The target is a STAS domain-containing protein from Crossiella.

Target sequence: MNSATPQDHTPTAAGAAPMTVTVVSHPEGVVLTLVGEVDMLTTPDLRKTLKEVLSTEPPVIVLDLTEVDFFGSSGLAALAETHQQAGRTDLRVVTTSAAVLRPLHVTALDRLIGVFPTVTAALEAPV

Starting binder sequence: SEEDEDDEELLEILREFVEEKNPEDLYYIVSFVVKNRPLSKELLYRIIEIVKQSGDEEAVKKMIKLLEEKIREIEQ

Structure prediction before any mutation:
Amino acid sequence: MNSATPQDHTPTAAGAAPMTVTVVSHPEGVVLTLVGEVDMLTTPDLRKTLKEVLSTEPPVIVLDLTEVDFFGSSGLAALAETHQQAGRTDLRVVTTSAAVLRPLHVTALDRLIGVFPTVTAALEAPV
Amino acid sequence: SEEDEDDEELLEILREFVEEKNPEDLYYIVSFVVKNRPLSKELLYRIIEIVKQSGDEEAVKKMIKLLEEKIREIEQ
Repeated sequence: MNSATPQDHTPTAAGAAPMTVTVVSHPEGVVLTLVGEVDMLTTPDLRKTLKEVLSTEPPVIVLDLTEVDFFGSSGLAALAETHQQAGRTDLRVVTTSAAVLRPLHVTALDRLIGVFPTVTAALEAPV
Repeated sequence: SEEDEDDEELLEILREFVEEKNPEDLYYIVSFVVKNRPLSKELLYRIIEIVKQSGDEEAVKKMIKLLEEKIREIEQ
């Protein structure tokens, strides 16, 4: 009965900027936890992981950005693309950082992508 | 005002995509913003000027088409 099994999708390349993505399945959806920097060097790995998770058609994807130190324009584009490709999957973001919240606000991404202060809140929100 | 400040921050974000030479990502953001965010005609013209600087002729044509369609909707 292993409804929440961690999967580590650590991007691995010699000399790559540090970012790790951890994938954990829950009955409510899939949680992707990012640690490090989201920029032009690391976003390709994030996009790959999001695409792989979307292919399983979960009801919810929670992108936990709590431990993200930098969230650049490429990260915004990845969220916009994922939302456009999500079908019935609801993409949600977890953050309290102004560095993430302001770009989401000014692009209006926060009107279509739910933003939550905690993973628990993001998983418990109705669909 | 806060709306003017948000508009200027949006334009700075779009300029970042042009500076990074990332027309595919610029296209995703422009497409999203046109559909989902309030945009004045003046702001749309400023976005067009930024988009023209991206240098990818095919991507620029697609983005200009979206932006001009939005301007026409406002002018009805």

All structures and binding outcomes here were predicted by computation, not measured.

## Trial 1

The binder received E16P, F17R and Y28I. In helix 1, E16 had grazed target S73 and F17 had rested on S73 and A77; in helix 2, Y28 had hydrogen-bonded to target E81 and touched Q84. Per the predictions, the changes appeared to boost binding, making this design the incumbent, the base for further changes.

Binder I28 lay against target A77 and E81, P16 and R17 found no lasting partners, and the unchanged D25, I29 and F32 gained contacts. Shedding bulky aromatic rings may have let helix 2 settle closer.

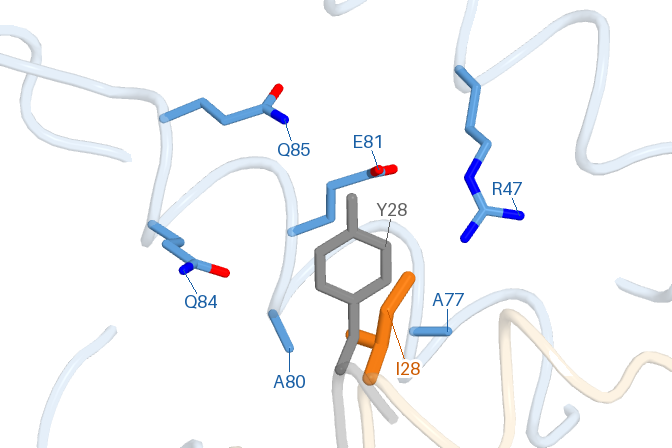
Y28I near target A77, E81 and Q84, with the old side chain gray, the new one orange and target residues blue. Dashes in these pictures mark polar contacts in a single prediction; the text goes by what most predictions agree on, which may be fewer bonds.

## Trial 2

D6E, R17A, F32V and V33A came together. Binder D6 had engaged target R102, H105 and V106, while R17 had been free; F32 had covered target A80, A108, L109 and L112, and V33 had met T107. Predicted binding was flat versus the incumbent, which stayed.

Binder E6 lacked the salt bridge to target R102, V32 kept only L109, and the alanines made little contact. Binder L10 and I13 reached target T107, perhaps compensating.

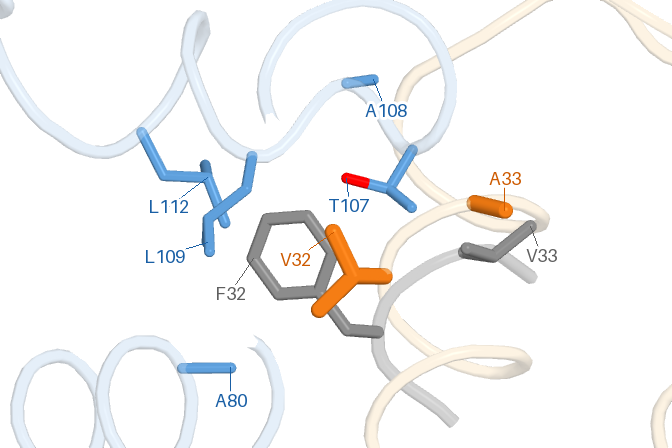
F32V and V33A beside target T107, L109 and L112.

## Trial 3

D25Y, I29Q and P38W altered a salt bridge to target R47, packing against target S73, L76 and A77, and a loop contact with target R111, respectively. Judged against the incumbent, they conferred diminished predicted binding.

Binder Y25 lay against target R47 without pairing charges, Q29 hydrogen-bonded to the S73 backbone but left L76, and W38 disengaged. The lost charge pair and nonpolar packing probably outweighed the new contacts.

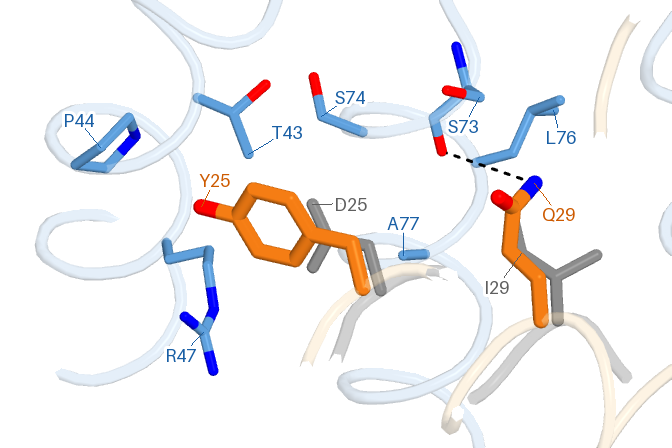
D25Y and I29Q near target R47, S73, L76 and A77.

## Trial 4

Next came E20S, I28V and I29Q. Binder E20 had hydrogen-bonded to target S73, and both isoleucines had leaned on target A77. In the model, the changes appeared to compromise binding severely.

Binder S20 lost that hydrogen bond, V28 fell short of target E81, and Q29 again traded target L76 for the S73 backbone. A polar amide may be a poor substitute for isoleucine on this largely nonpolar patch.

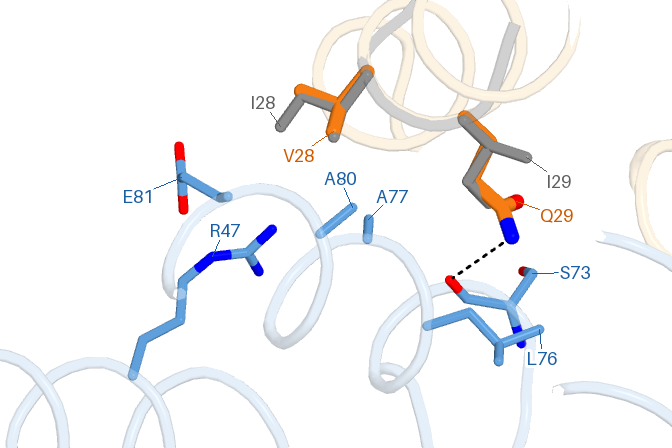
I29Q and I28V near target S73, L76, A77 and E81.

## Trial 5

F32K, R37K and P38S changed helix 2 and the following loop. Binder F32 had covered the patch around target L109, R37 had hydrogen-bonded to the target's V106 backbone, and P38 had touched R111. Predicted binding was far down versus the incumbent.

No reliable bound arrangement emerged, so contacts could not explain the loss. Placing lysine's charge against leucines is one plausible cost.

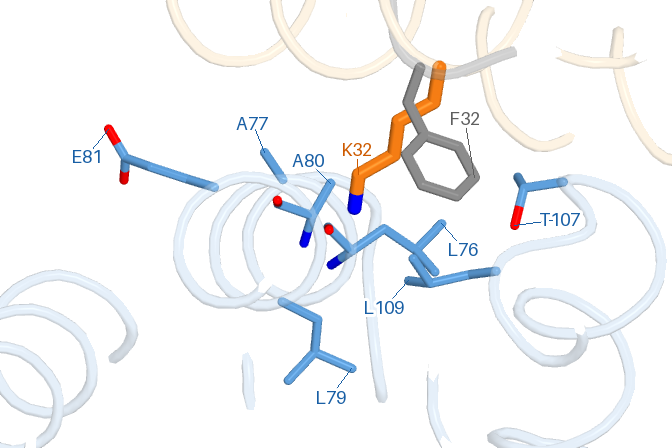
F32K, with the variant laid onto the earlier design's pose, near target L76, A80 and L109.

## Trial 6

I13R, F32Y and R37Y replaced binder residues that had contacted target L76 and P103, the L109 patch, and the V106 backbone, respectively. Judged against the incumbent, they conferred greatly diminished predicted binding.

The binder could not be placed with confidence. Burying a charge at position 13 may have hurt, but neither tyrosine could be cleared of blame.

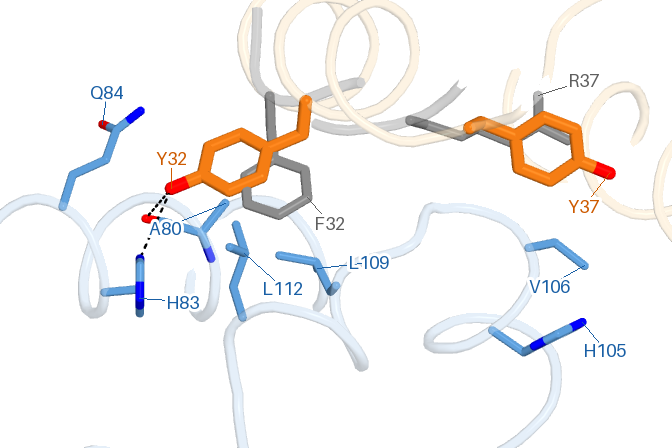
F32Y and R37Y with target A80, V106, L109 and L112.

## Trial 7

This trial combined L10I, E20N and P38V. Binder L10 had brushed target V106 and T107, E20 had bonded to S73, and P38 had met R111. Per the predictions, the set appeared to compromise binding.

Binder I10 settled on target V106, but N20 and V38 held no steady contacts, and binder N36 left target L112. Removing the rigid proline may have loosened the loop.

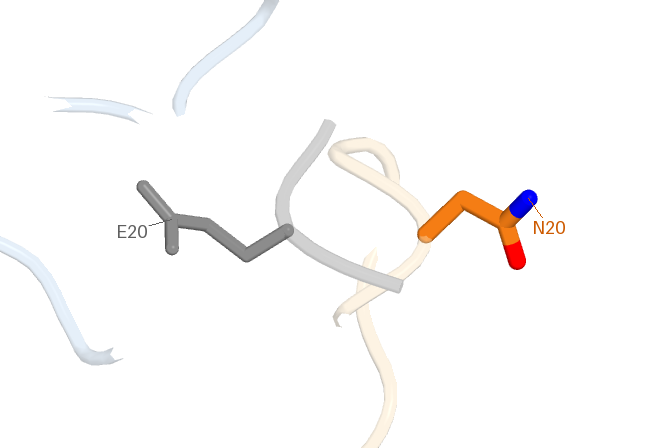
E20N, with the old binder laid onto the new pose and no target residue near enough to draw.

## Trial 8

The changes were E9D, E19N, E20I and D25K. Binder E9 and D25 had formed salt bridges with target R102 and R47, while E19 had skimmed target M40 and E20 had bonded to S73. Modelled binding was down versus the incumbent.

Binder D9 kept its bridge, N19 and I20 disengaged, and K25 touched only target A77. Reversing the charge beside target R47 was a likely contributor.

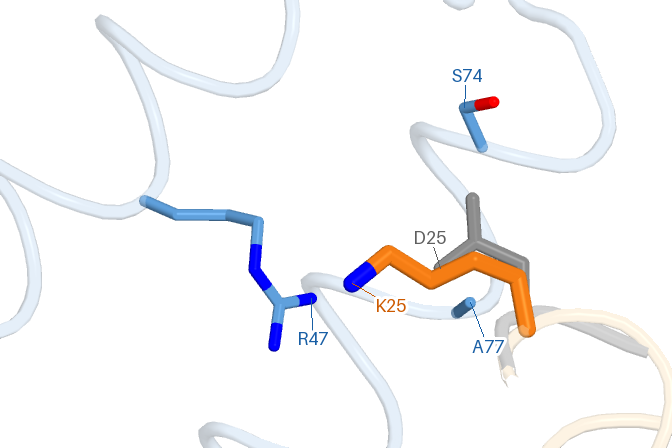
D25K near target R47, S74 and A77.

## Trial 9

E20V, K21P, F32R and R37L followed. Binder E20 had bonded to target S73 and K21 had grazed M40, while F32 and R37 had held the target's L109 patch and V106 backbone. Against the incumbent, the set conferred much weaker predicted binding.

Binder V20 and P21 made only glancing contact. Binder R32 bonded to the target's A108 backbone but left A80, and L37 lost the V106 hydrogen bond. A charge on nonpolar surface and a missing loop anchor could both have mattered.

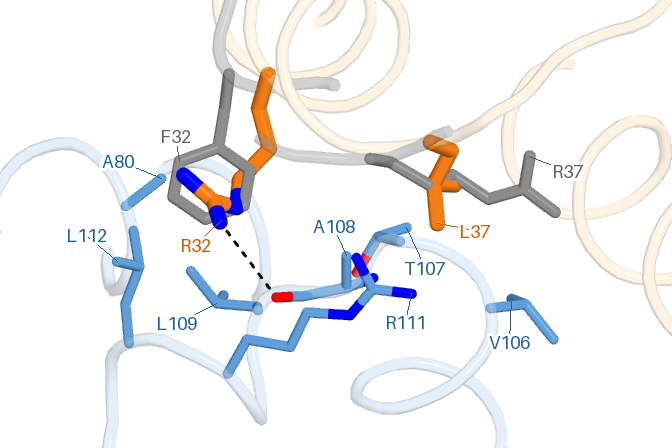
F32R and R37L near target V106, A108, L109 and L112.

## Trial 10

E9D, I13N and I28R altered binder residues that had touched target R102 and V106, L76 and P103, and A77 and E81, respectively. In the model, they appeared to compromise binding heavily.

Binder D9 retained its salt bridge, but N13 scarcely reached the target. Binder R28 paired with target E81 while approaching the positive R47. Lost hydrophobic packing and charge repulsion probably outweighed the new pair.

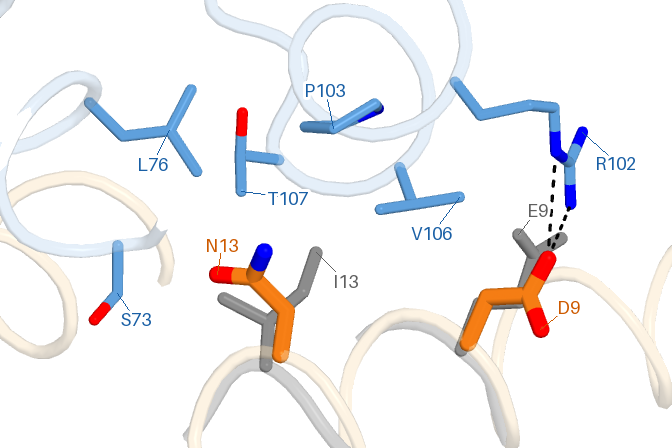
I13N and E9D near target L76, R102, P103 and V106.

## Trial 11

D6H, E9Y, I29F and V33T were tried together. Binder D6 and E9 had paired with target R102, I29 had sat on S73, L76 and A77, and V33 on T107. Predicted binding was sharply down versus the incumbent.

There was no trustworthy pose to interpret. Removing both acids or crowding the interface with phenylalanine might have been responsible.

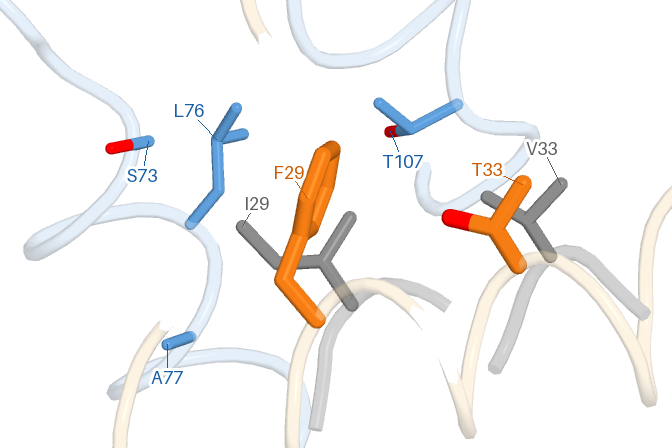
I29F and V33T with target S73, L76, A77 and T107.

## Trial 12

E9Q, L10P and R37H changed binder residues that had paired with target R102, brushed V106 and T107, and bonded to the V106 backbone, respectively. Judged against the incumbent, they conferred far poorer predicted binding.

The binder's placement was again uncertain. Proline lacks the backbone hydrogen that helices rely on, so it may have disrupted helix 1.

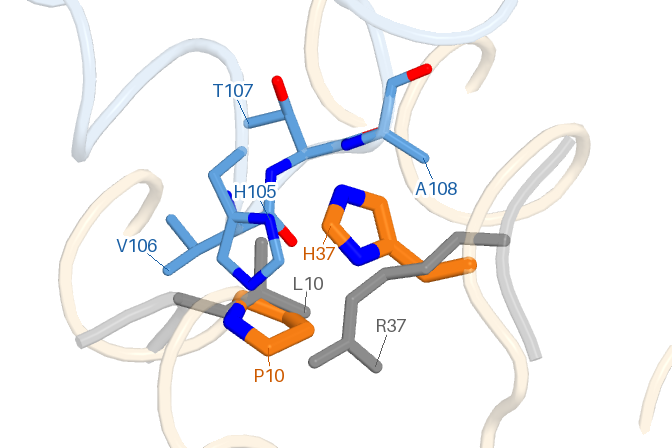
R37H and L10P, with the variant laid onto the earlier design's pose, near target V106, T107 and A108.

## Trial 13

This trial made D6E, P16E, K21G and F32V. Binder D6 had engaged target R102, H105 and V106, P16 had been free, K21 had grazed M40, and F32 had covered the L109 patch. Per the predictions, the set appeared to boost binding, and all four changes entered the new incumbent.

Binder E6 kept its partners and added packing on target H105, V32 met target L109 and L112, and binder R17 bonded to target S73. Binder E16 and G21 made little or no contact. Since D6E and F32V had also appeared in neutral trial 2, the gain may have come from removing a helical proline, freeing the loop, or retaining R17 and V33.

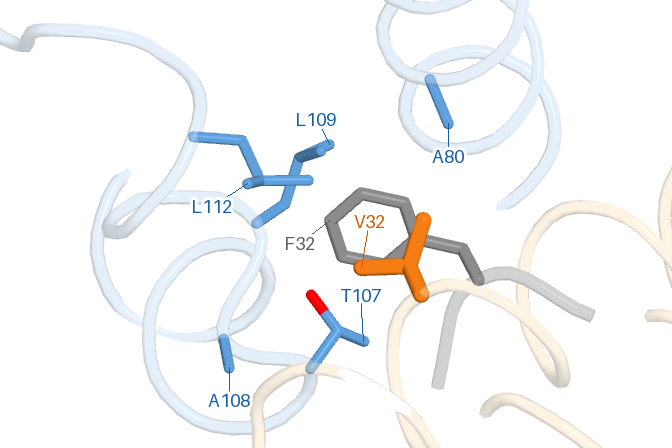
F32V beside target A80, A108, L109 and L112.

## Trial 14

E6L, E9A, I29L and R37I came next. Binder E6 and E9 had paired with target R102, I29 had touched A77, and R37 had bonded to the V106 backbone. Computed binding was far down versus the new incumbent.

Binder L29 and I37 added nonpolar contacts, but those salt bridges and the backbone bond vanished. Extra packing apparently could not replace the polar anchors.

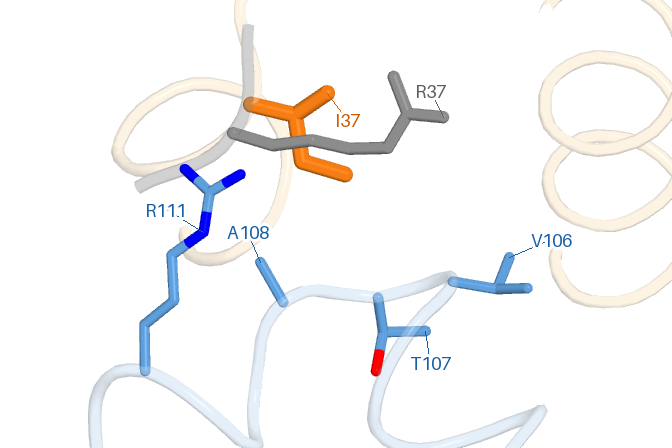
R37I near target V106, T107, A108 and R111.

## Trial 15

E5R, I50V and I74V changed residues in binder helices 1, 3 and 4 that had made no lasting target contact. They conferred essentially no change in predicted binding, and the incumbent stayed.

The valines remained off the interface. Binder R5 approached the like-charged target R102, perhaps tolerably because a flexible, exposed side chain can be screened by water.

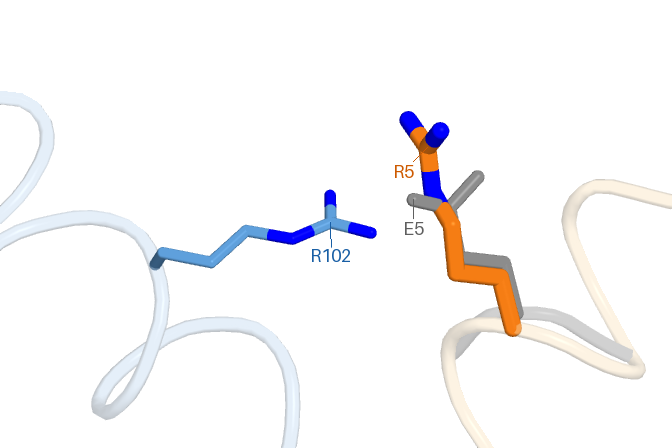
E5R near target R102.

## Trial 16

E6L, E20D and R37F replaced binder residues that had bonded to target R102 and H105, rested on M40, and bonded to the V106 backbone, respectively. In the model, they appeared to compromise binding severely.

Binder D20 still met target M40, whereas L6 and F37 kept packing but lost their polar bonds. As in trial 14, those losses were the likely cause.

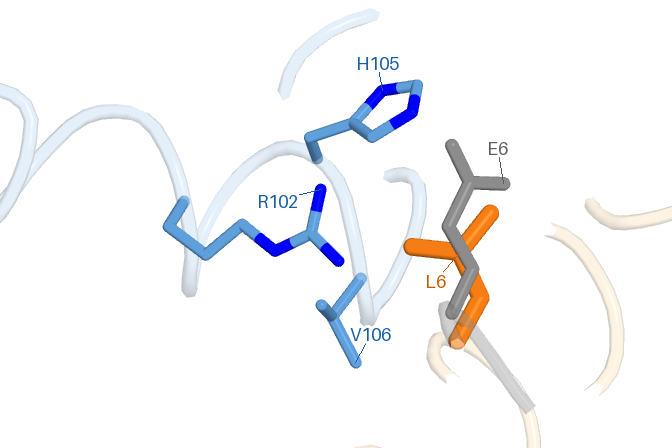
E6L near target R102, H105 and V106.

## Trial 17

The changes were E2F, E5D, L10I and R37K. Binder E2 had paired with target R102, E5 had been free, L10 had touched T107, and R37 had engaged V106 and A108. Predicted binding was down versus the incumbent.

Binder F2 and D5 had no steady partners, I10 shifted to target V106, and K37 kept the backbone bond but left A108. The missing salt bridge or the altered packing could explain the decline.

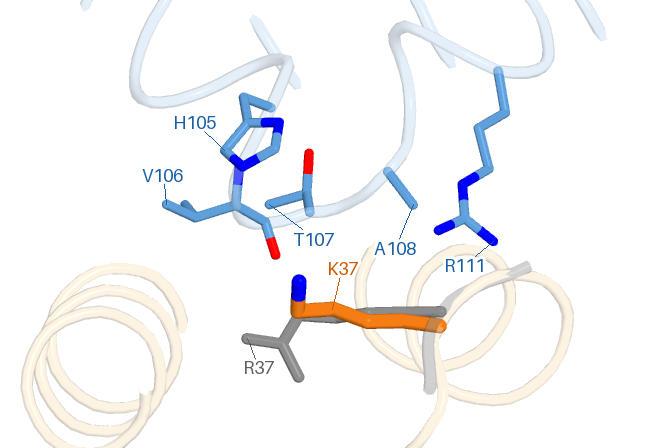
R37K near target V106, T107 and A108.

## Trial 18

E6D and E9D shortened binder acids that had paired with target R102, and E16R replaced a residue that had skimmed target S73. Judged against the incumbent, they left predicted binding about the same and were not kept.

Both aspartates held their salt bridges, and binder R16 made no steady contact. At positions 6 and 9, charge seemed to matter more than length.

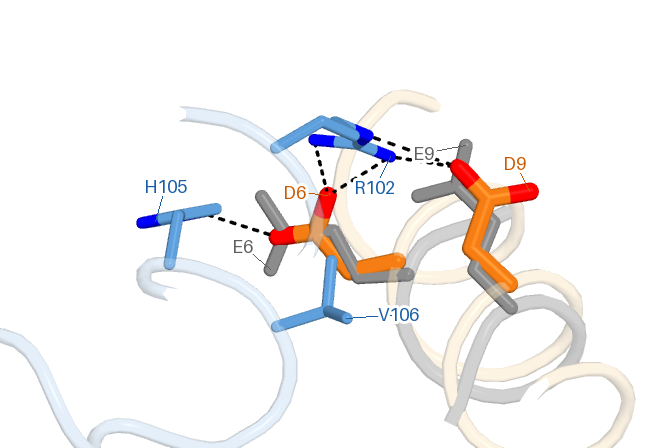
E6D and E9D near target R102, H105 and V106.

## Trial 19

E6Y, L10I and P38R changed binder residues that had bonded to target R102 and H105, rested on T107, and brushed R111, respectively. Per the predictions, they appeared to compromise binding.

Binder Y6 kept packing without the polar bonds, I10 moved to target V106, and R38 found no partner. Binder I13 also left target P103 and T107, suggesting a poorer fit for helix 1.

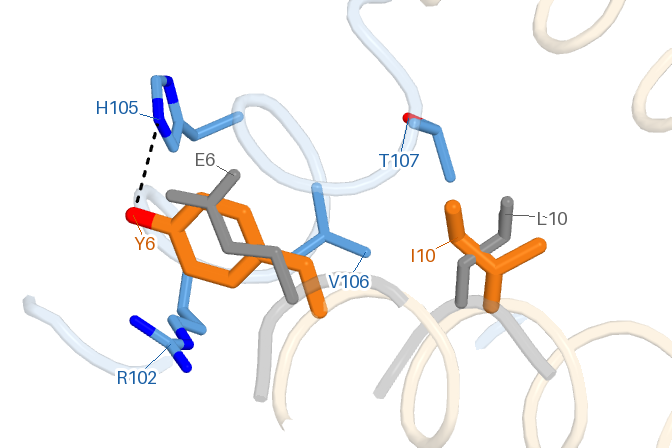
E6Y and L10I near target R102, H105, V106 and T107.

## What the target wants

The best design came from trial 13 and had better predicted binding than the start, with a confidently modelled interface. It carried D6E, F17R, K21G, Y28I and F32V, position 16 having reverted to glutamate.

Final binder sequence: SEEDEEDEELLEILRERVEEGNPEDLYIIVSVVVKNRPLSKELLYRIIEIVKQSGDEEAVKKMIKLLEEKIREIEQ

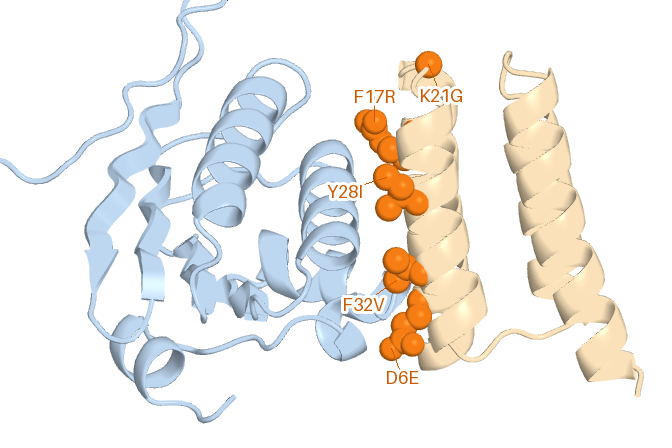
The final complex, with the target pale blue, the binder pale orange and side chains that differ from the start as orange spheres.

No change was tested alone, so each preference is an inference. The predictions favored acids at binder positions 6 and 9, and possibly 2, facing target R102, plus aspartate at 25 facing target R47. They also favored binder R37 for reaching the target's V106 backbone.

Between these anchors, they favored aliphatic side chains: binder L10, I13 and V33 around target L76, P103 and T107, binder I28 and I29 along target A77 to E81, and binder V32 on target L109 and L112, where phenylalanine also fitted. They disfavored designs that removed the anchoring charges, put polar or charged groups at binder positions 13, 29 or 32, or replaced the binder's L10, E20 or P38.